# Nanobody edits at the LSm6 interface

The target was U6 snRNA-associated Sm-like protein LSm6.

Target sequence: MSLRKQTPSDFLKQIIGRPVVVKLNSGVDYRGVLACLDGYMNIALEQTEEYVNGQLKNKYGDAFIRGNNVLYISTQKRRM

Starting nanobody, numbered sequentially: QVQLQESGGGLVQAGGSLRLSCAASGNLASLKILGWYRQAPGKEREFVAAIIGDRLPVYADSVKGRFTISRDNAKNTVYLQMNSLKPEDTAVYYCASLDRGYWGQGTQVTVSS

Computed backbone of the complex, before any changes:
Amino acid sequence: MSLRKQTPSDFLKQIIGRPVVVKLNSGVDYRGVLACLDGYMNIALEQTEEYVNGQLKNKYGDAFIRGNNVLYISTQKRRM
Amino acid sequence: QVQLQESGGGLVQAGGSLRLSCAASGNLASLKILGWYRQAPGKEREFVAAIIGDRLPVYADSVKGRFTISRDNAKNTVYLQMNSLKPEDTAVYYCASLDRGYWGQGTQVTVSS
């Protein structure tokens, strides 16, 4: 019997829909809800906010980010 | 066909560091999403870190700033550098191809207080 753990591919589904921070190489942060992430480093966010030096500079709805400009992505802990 | 084998686990004191390696038996470059899971006794297997394409890391919040994932296609290896280890990091760590569904066999990391 298998209390089969999720396949590794199922793991990506767990990240979709979570709050994340996308840190750009430029030092800019985008914070939003991860809507899409693929193996070609295409990133789609919802409810996106742009932070520069810790200050909110812009709010966007949906945003597309080219991964070649991204330093890293980090999930955010859910508080509830 | 690609097989993944972890190494580098062991016993380490809290605050210490370990580097896990994941050697691939095939062409690592053909795998687009590589990552690490861990599972502590009595707990569900959880995401630790992934590297997308050649260079984009994704981290769980609990390890960001302490762990670093990297890949070296020339050596056919993925690494997880773990710094500032805590007892709650104690687990079996699994390397995986997240896009192709291959698991490694796991390596035990034990962090003593």
């Amino acid at each position: 019997m298998s209390l089969r753990k999720q396949t590794p591919s199922d793991f990506l589904k767990q990240i979709i829909g979570r709050p994340v921070v996308v840190k750009l190489n430029s030092g800019v942060d985008y914070r939003g809800v991860l809507a899409c992430l693929d193996g070609y480093m295409n990133i789609a966010l919802e409810q996106t906010e742009e932070y520069v030096n810790g200050q909110l500079k812009n709010k966007y709805g949906d945003a597309f980010i080219r991964g070649n400009n991204v330093l890293y992505i980090s999930t955010q802990k859910r508080r509830m | 066909q690609v097989q993944l084998q972890e190494s580098g686990g062991g016993l380490v004191q809290a605050g210490g560091s370990l580097r896990l390696s994941c050697a691939a038996s095939g062409n690592l470059a053909s795998l687009k999403i590589l990552g690490w899971y861990r599972q502590a006794p009595g707990k569900e297997r959880e995401f630790v870190a992934a590297i997308i394409g050649d260079r984009l890391p994704v981290y769980a919040d609990s390890v960001k700033g302490r762990f670093t994932i990297s890949r070296d296609n020339a050596k056919n290896t993925v690494y997880l550098q773990m710094n500032s280890l805590k007892p709650e990091d104690t687990a079996v760590y699994y390397c995986a191809s997240l896009d192709r569904g291959y698991w490694g066999q796991g390596t035990q990391v034990t962090v003593s207080s």

All structures and effects on binding described here were computed predictions, and none was measured.

## Contacts with the target helix and strand

The first variant carried I33F in the binder's CDR1, where isoleucine had rested against L12 of the target helix. It ranked far worse than the starting design and was dropped. No reliable binding mode emerged, possibly because the aromatic ring was too bulky for this position.

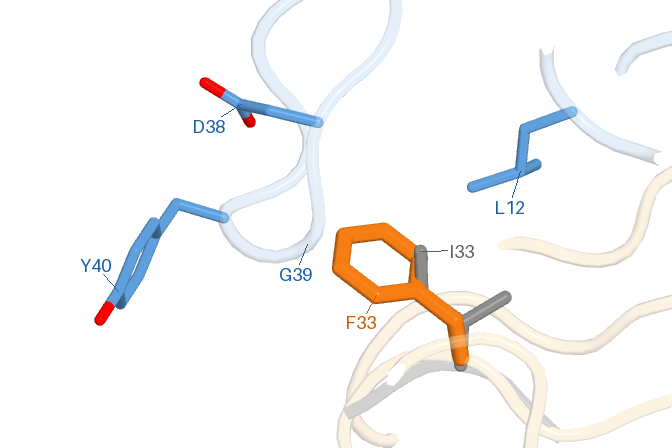
I33F near target L12 and G39, overlaid on the earlier pose, with the old side chain gray, the new one orange and target residues blue. Dashes in these pictures mark polar contacts in a single prediction; a bond that most other predictions lack is treated as absent in the text.

P57V in CDR2 was combined with S97W and L98T in CDR3. Binder P57 had contacted target Y72 and formed a backbone hydrogen bond with target I73, while S97 had grazed target P8. Binder L98 had touched target P8 and F11 and hydrogen-bonded through its backbone to target S9. The combination ranked far worse and could not be placed with confidence. Lost proline rigidity or crowding by tryptophan could have contributed.

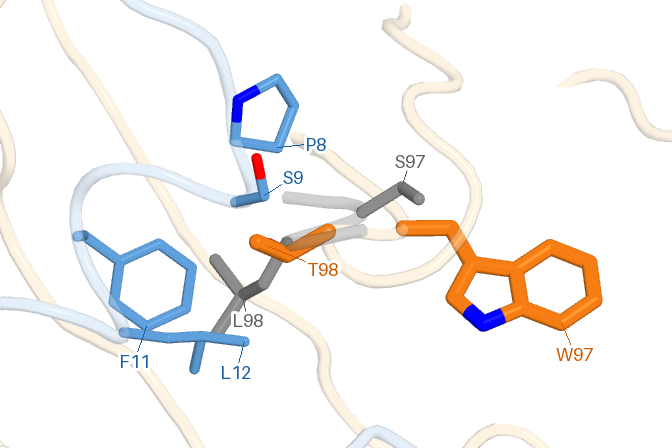
L98T and S97W beside target P8, S9, F11 and L12.

Next came I33L, Y59G and S97T. Binder I33 and S97 had lain by target L12 and P8, respectively, and Y59 in CDR2 had paired its backbone with target I73 and T75. This variant ranked worse, with an uncertain pose. Glycine may have loosened the paired strand, although the edits could not be separated.

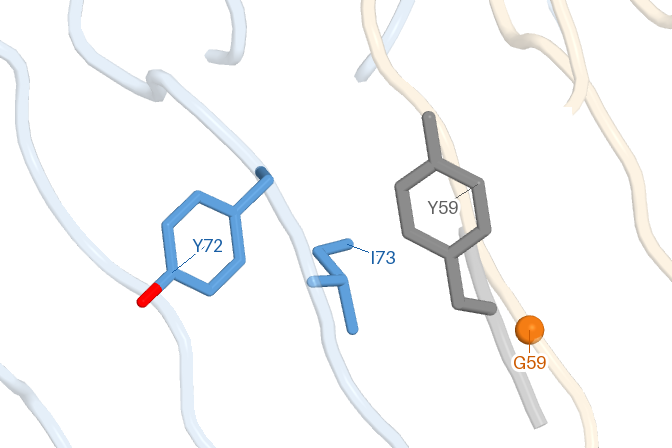
Y59G next to target Y72 and I73.

## The CDR2 turn and CDR3

R55G removed a CDR2 arginine that had leaned on target M41. The variant ranked better and became the best design so far. Glycine kept only marginal contact with M41, while binder I33 gained a contact with target F11. The arginine was apparently dispensable, and glycine may have let the turn settle more easily.

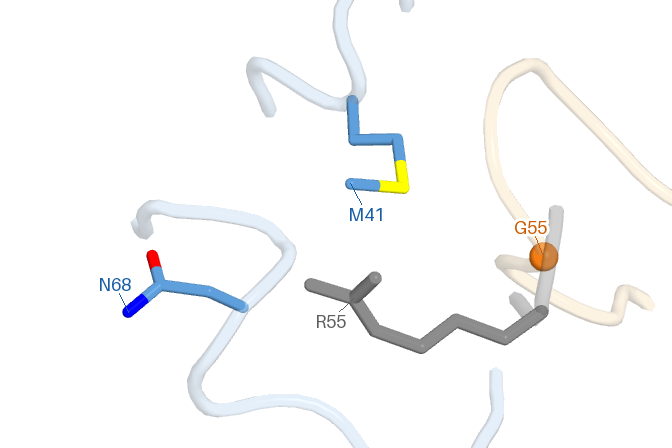
R55G near target M41 and N68.

D54Y, L98A and G101D were then added together. Binder D54 had brushed target M41, L98 had lain against target P8 and F11, and G101 had only skimmed target P8 and S9. Ranking better again, this variant passed on all three edits as the best design so far.

Binder Y54 remained peripheral, and A98 contacted target P8 and S9. Binder D101 touched target T7 and P8 and hydrogen-bonded to target S9, including its backbone. Framework Y37 gained a hydrogen bond to the target P8 backbone, though several contacts with target F11 were lost. Aspartate suits the exposed backbone amides at the start of a helix, and the smaller alanine may have allowed a closer approach, but this variant alone could not assign credit.

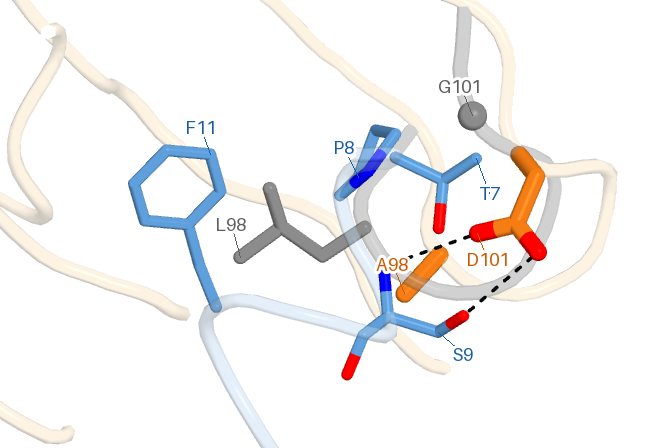
L98A and G101D beside target T7, P8, S9 and F11.

G53N placed a side chain on a CDR2 glycine that had been in slight contact with target G39 and M41. The result ranked far worse. Asparagine hydrogen-bonded to the target G39 backbone and met M41, but binder I33 lost target G39 and binder L56 lost target I43. The turn may have needed glycine's small size or flexibility more than an extra hydrogen bond.

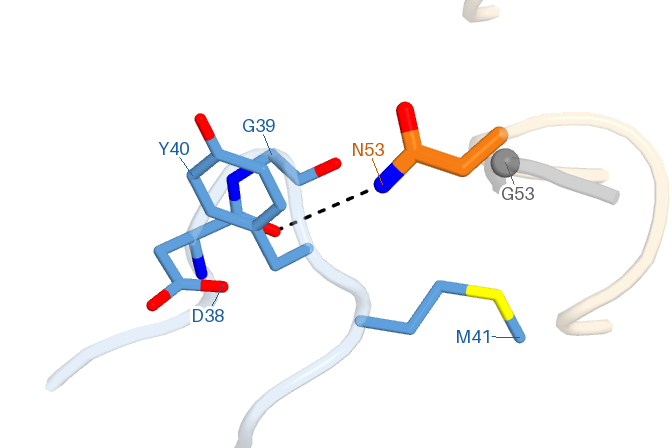
G53N alongside target D38, G39, Y40 and M41.

## The CDR2 strand and surrounding contacts

Another variant combined I33N, L56T and D101H. Binder I33 had touched target L12 and G39, and D101 had hydrogen-bonded to target S9. Binder L56 had sat in a hydrophobic pocket formed by target M41, I43, V70 and I73. The variant ranked far worse and yielded no dependable complex. Poorer pocket filling and loss of the aspartate were both plausible causes.

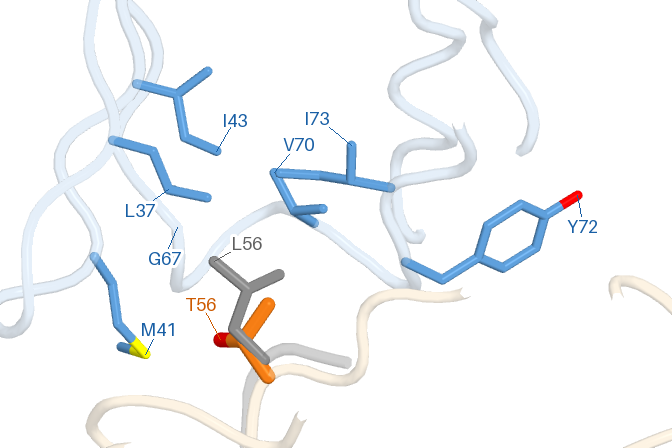
L56T, overlaid on the earlier pose, among target M41, I43, V70 and I73.

I52L, P57L and D101A altered binder residues that had contacted target G39, target L71 to I73, and target T7 to S9, respectively. Together they ranked far worse, and the binding mode was unresolved. Alanine could not supply aspartate's side-chain hydrogen bonds, and leucine lacked proline's backbone constraint, so either might have mattered.

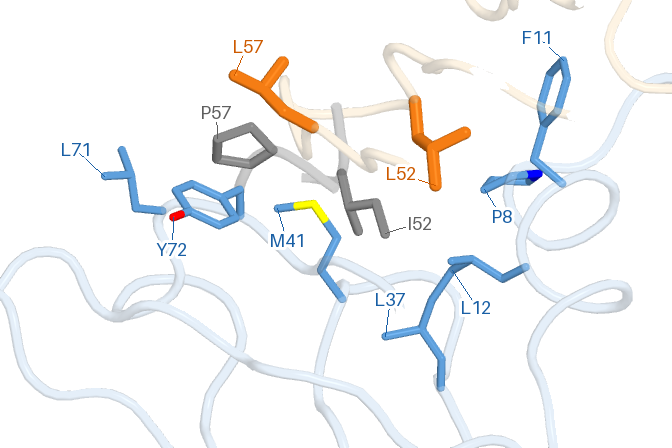
P57L and I52L with target L12, L37, M41, L71 and Y72.

L56F changed the binder leucine in the target M41 pocket, while A96P and A98D changed two CDR3 alanines that had touched target P8 and, for A98, S9. This set also ranked far worse. The pose shifted, and binder F56 reached target L37, M41 and I73 but not I43 or V70. Binder P96 only grazed target Q6 and P8. Binder D98 hydrogen-bonded to target S9, yet binder Y37 lost its bond to target P8. The ring or the altered CDR3 may have displaced the nanobody.

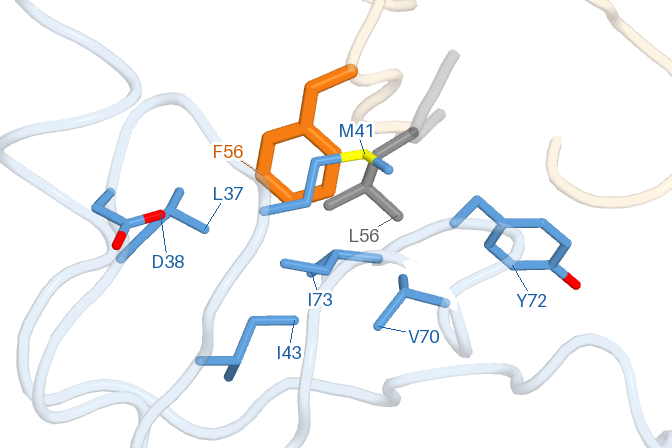
L56F among target L37, M41, I43, V70 and I73.

G55L, L56E and V58Y were tested together in CDR2. The old residues had, in order, brushed target M41, filled the pocket beside it and contacted target I73. The variant ranked far worse, with no trustworthy placement. Burying a glutamate among hydrophobic side chains would be costly, though the two bulkier replacements could also have interfered.

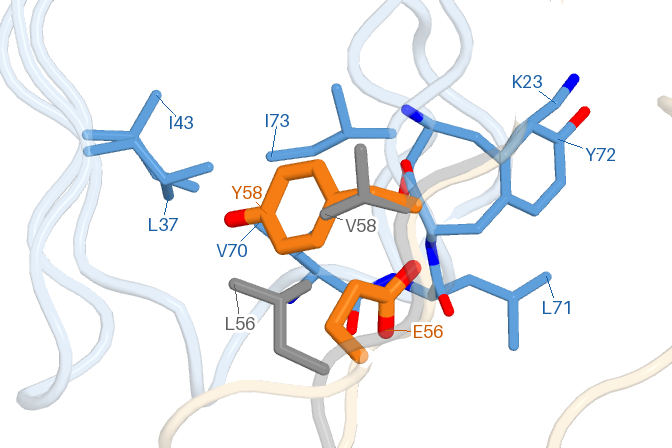
L56E and V58Y, overlaid on the earlier pose, near target I43, V70 and I73.

L56I alone exchanged the leucine touching target M41, I43, V70 and I73 for its isomer. It ranked worse. Isoleucine kept target M41 and I73 and gained G67, but no longer reached I43 or V70. Hydrophobicity was evidently insufficient, and leucine's branching farther from the backbone probably fitted the pocket better.

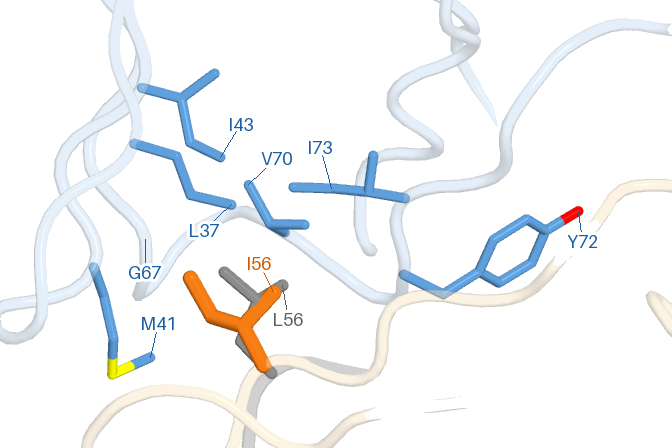
L56I among target M41, I43, G67, V70 and I73.

Y59F removed the hydroxyl from a binder tyrosine that had lain against target Y72 and paired its backbone with target I73 and T75. The edit ranked worse, although phenylalanine retained all these interactions. Elsewhere, binder Y37, P57 and A98 lost contacts with target P8, L71 and S9, respectively, while A98 gained a backbone hydrogen bond to S9. The contacts did not explain why the hydroxyl mattered.

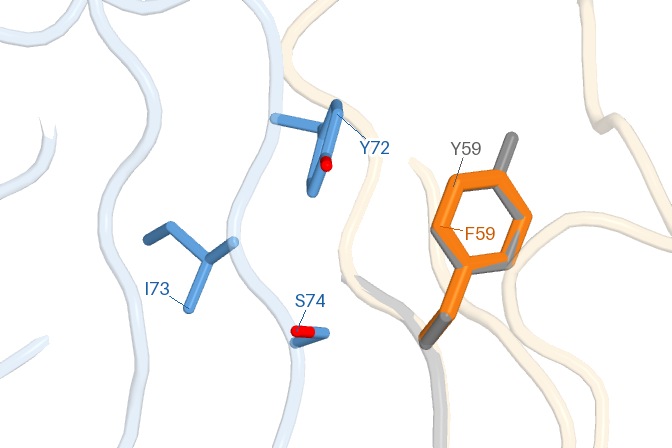
Y59F beside target Y72, I73 and S74.

I33V, Y54F and P57T followed. Binder I33 had touched target L12 and G39, Y54 had skimmed target M41, and P57 had run along target L71 to I73. The trio ranked far worse and produced no convincing pose. All three variants replacing P57 had fared this way, suggesting that proline helped shape the strand, though it was never changed alone.

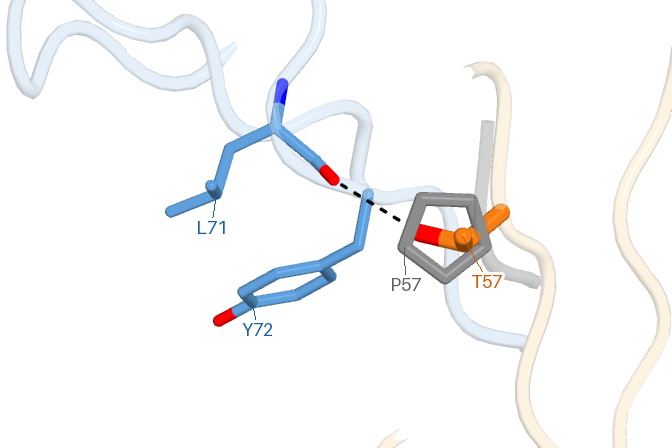
P57T next to target L71 and Y72.

## CDR3 at the start of the target helix

A98L restored the original leucine where binder alanine had contacted target P8 and S9. The reversion ranked far worse. Leucine touched target P8 and L12, and binder D101 lost its contact with P8. This isolated a preference for alanine in this background, probably because it left room for CDR3 to approach the helix.

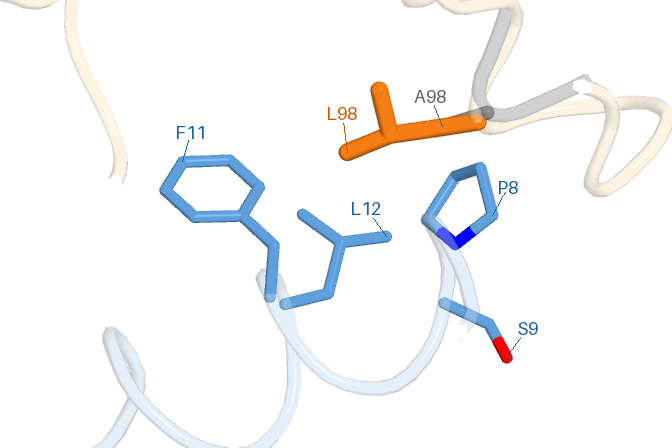
A98L beside target P8, S9, F11 and L12.

With A96K, a long, charged side chain replaced a binder alanine that had rested on target P8. It ranked far worse and was not confidently docked. There was probably too little room for lysine against the proline ring.

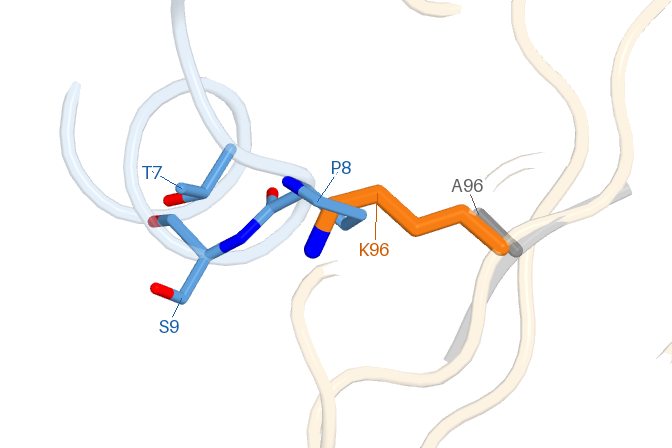
A96K, overlaid on the earlier pose, near target T7, P8 and S9.

## The surface around target I73 and L12

L56Q put a polar amide in place of the binder leucine contacting target M41, I43, V70 and I73. The variant ranked far worse, and its orientation remained uncertain. The pocket presumably offered few hydrogen-bond partners to compensate for burying glutamine.

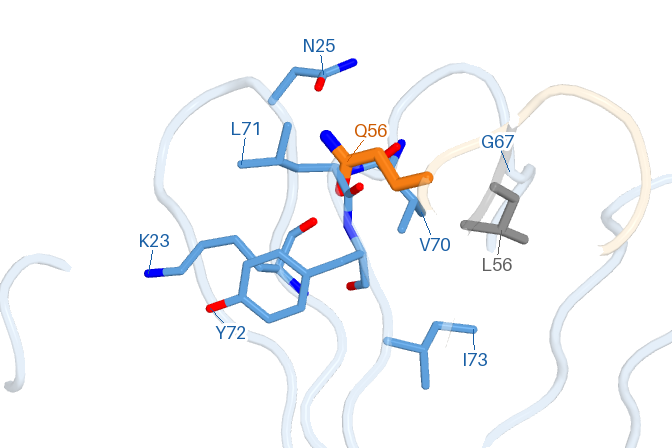
L56Q, overlaid on the earlier pose, near target G67, V70, Y72 and I73.

I33D, V58L and Y102S were introduced together. Binder I33 had touched target L12 and G39, V58 had contacted target I73, and Y102 in CDR3 had grazed target P8. The variant ranked better, and all three edits were kept.

Binder L58 now reached target I15 and S74 as well as I73, while D33 retained target L12 and S102 stayed peripheral. Binder I52 and A98 gained contacts with target L12, and framework K64 hydrogen-bonded to target S74. The longer leucine may have filled the space between the target's helix and strand, but no edit was isolated, and the contacts showed no clear benefit from D33.

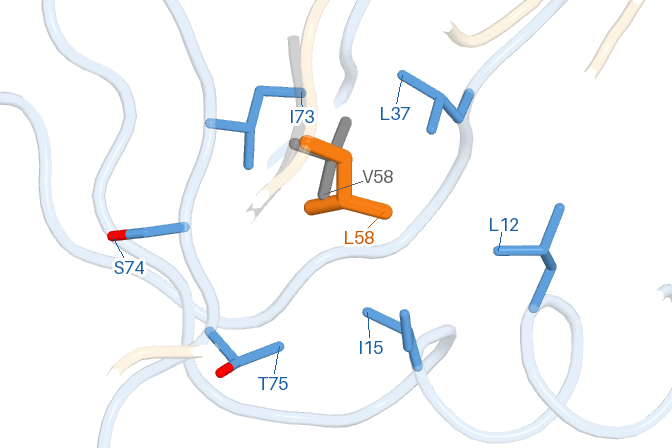
V58L among target L12, I15, I73 and S74.

## What LSm6 wants from a binder

The best design overall carried I33D, D54Y, R55G, V58L, L98A, G101D and Y102S. It ranked far better than the starting design, and its interface was predicted with moderate confidence.

Final sequence: QVQLQESGGGLVQAGGSLRLSCAASGNLASLKDLGWYRQAPGKEREFVAAIIGYGLPLYADSVKGRFTISRDNAKNTVYLQMNSLKPEDTAVYYCASADRDSWGQGTQVTVSS

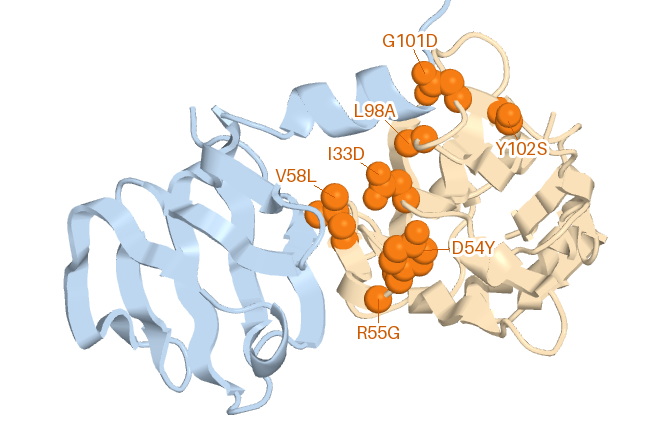
The final complex, with the target pale blue, the binder pale orange and side chains differing from the start as orange spheres.

Along the target strand, the predictions favored backbone pairing of binder P57 and Y59 with target I73 and T75, keeping the tyrosine hydroxyl. They favored leucine at binder position 56 for the pocket of target M41, I43, V70 and I73, and glycines at 53 and 55 in the preceding turn. Less certainly, they favored leucine at 58 to reach target I15.

At the target helix, the predictions favored small alanines at binder positions 96 and 98 against target P8. The best design also used D101 to hydrogen-bond to target S9, with framework Y37, R45, F47 and W103 covering the helix face of target P8, F11, L12 and I15.

The predictions argued against bulk at binder positions 33, 53, 96 and 98, against polar or differently shaped side chains at 56 and, tentatively, against replacing P57. An added hydrogen bond was not enough when the surrounding fit was disturbed.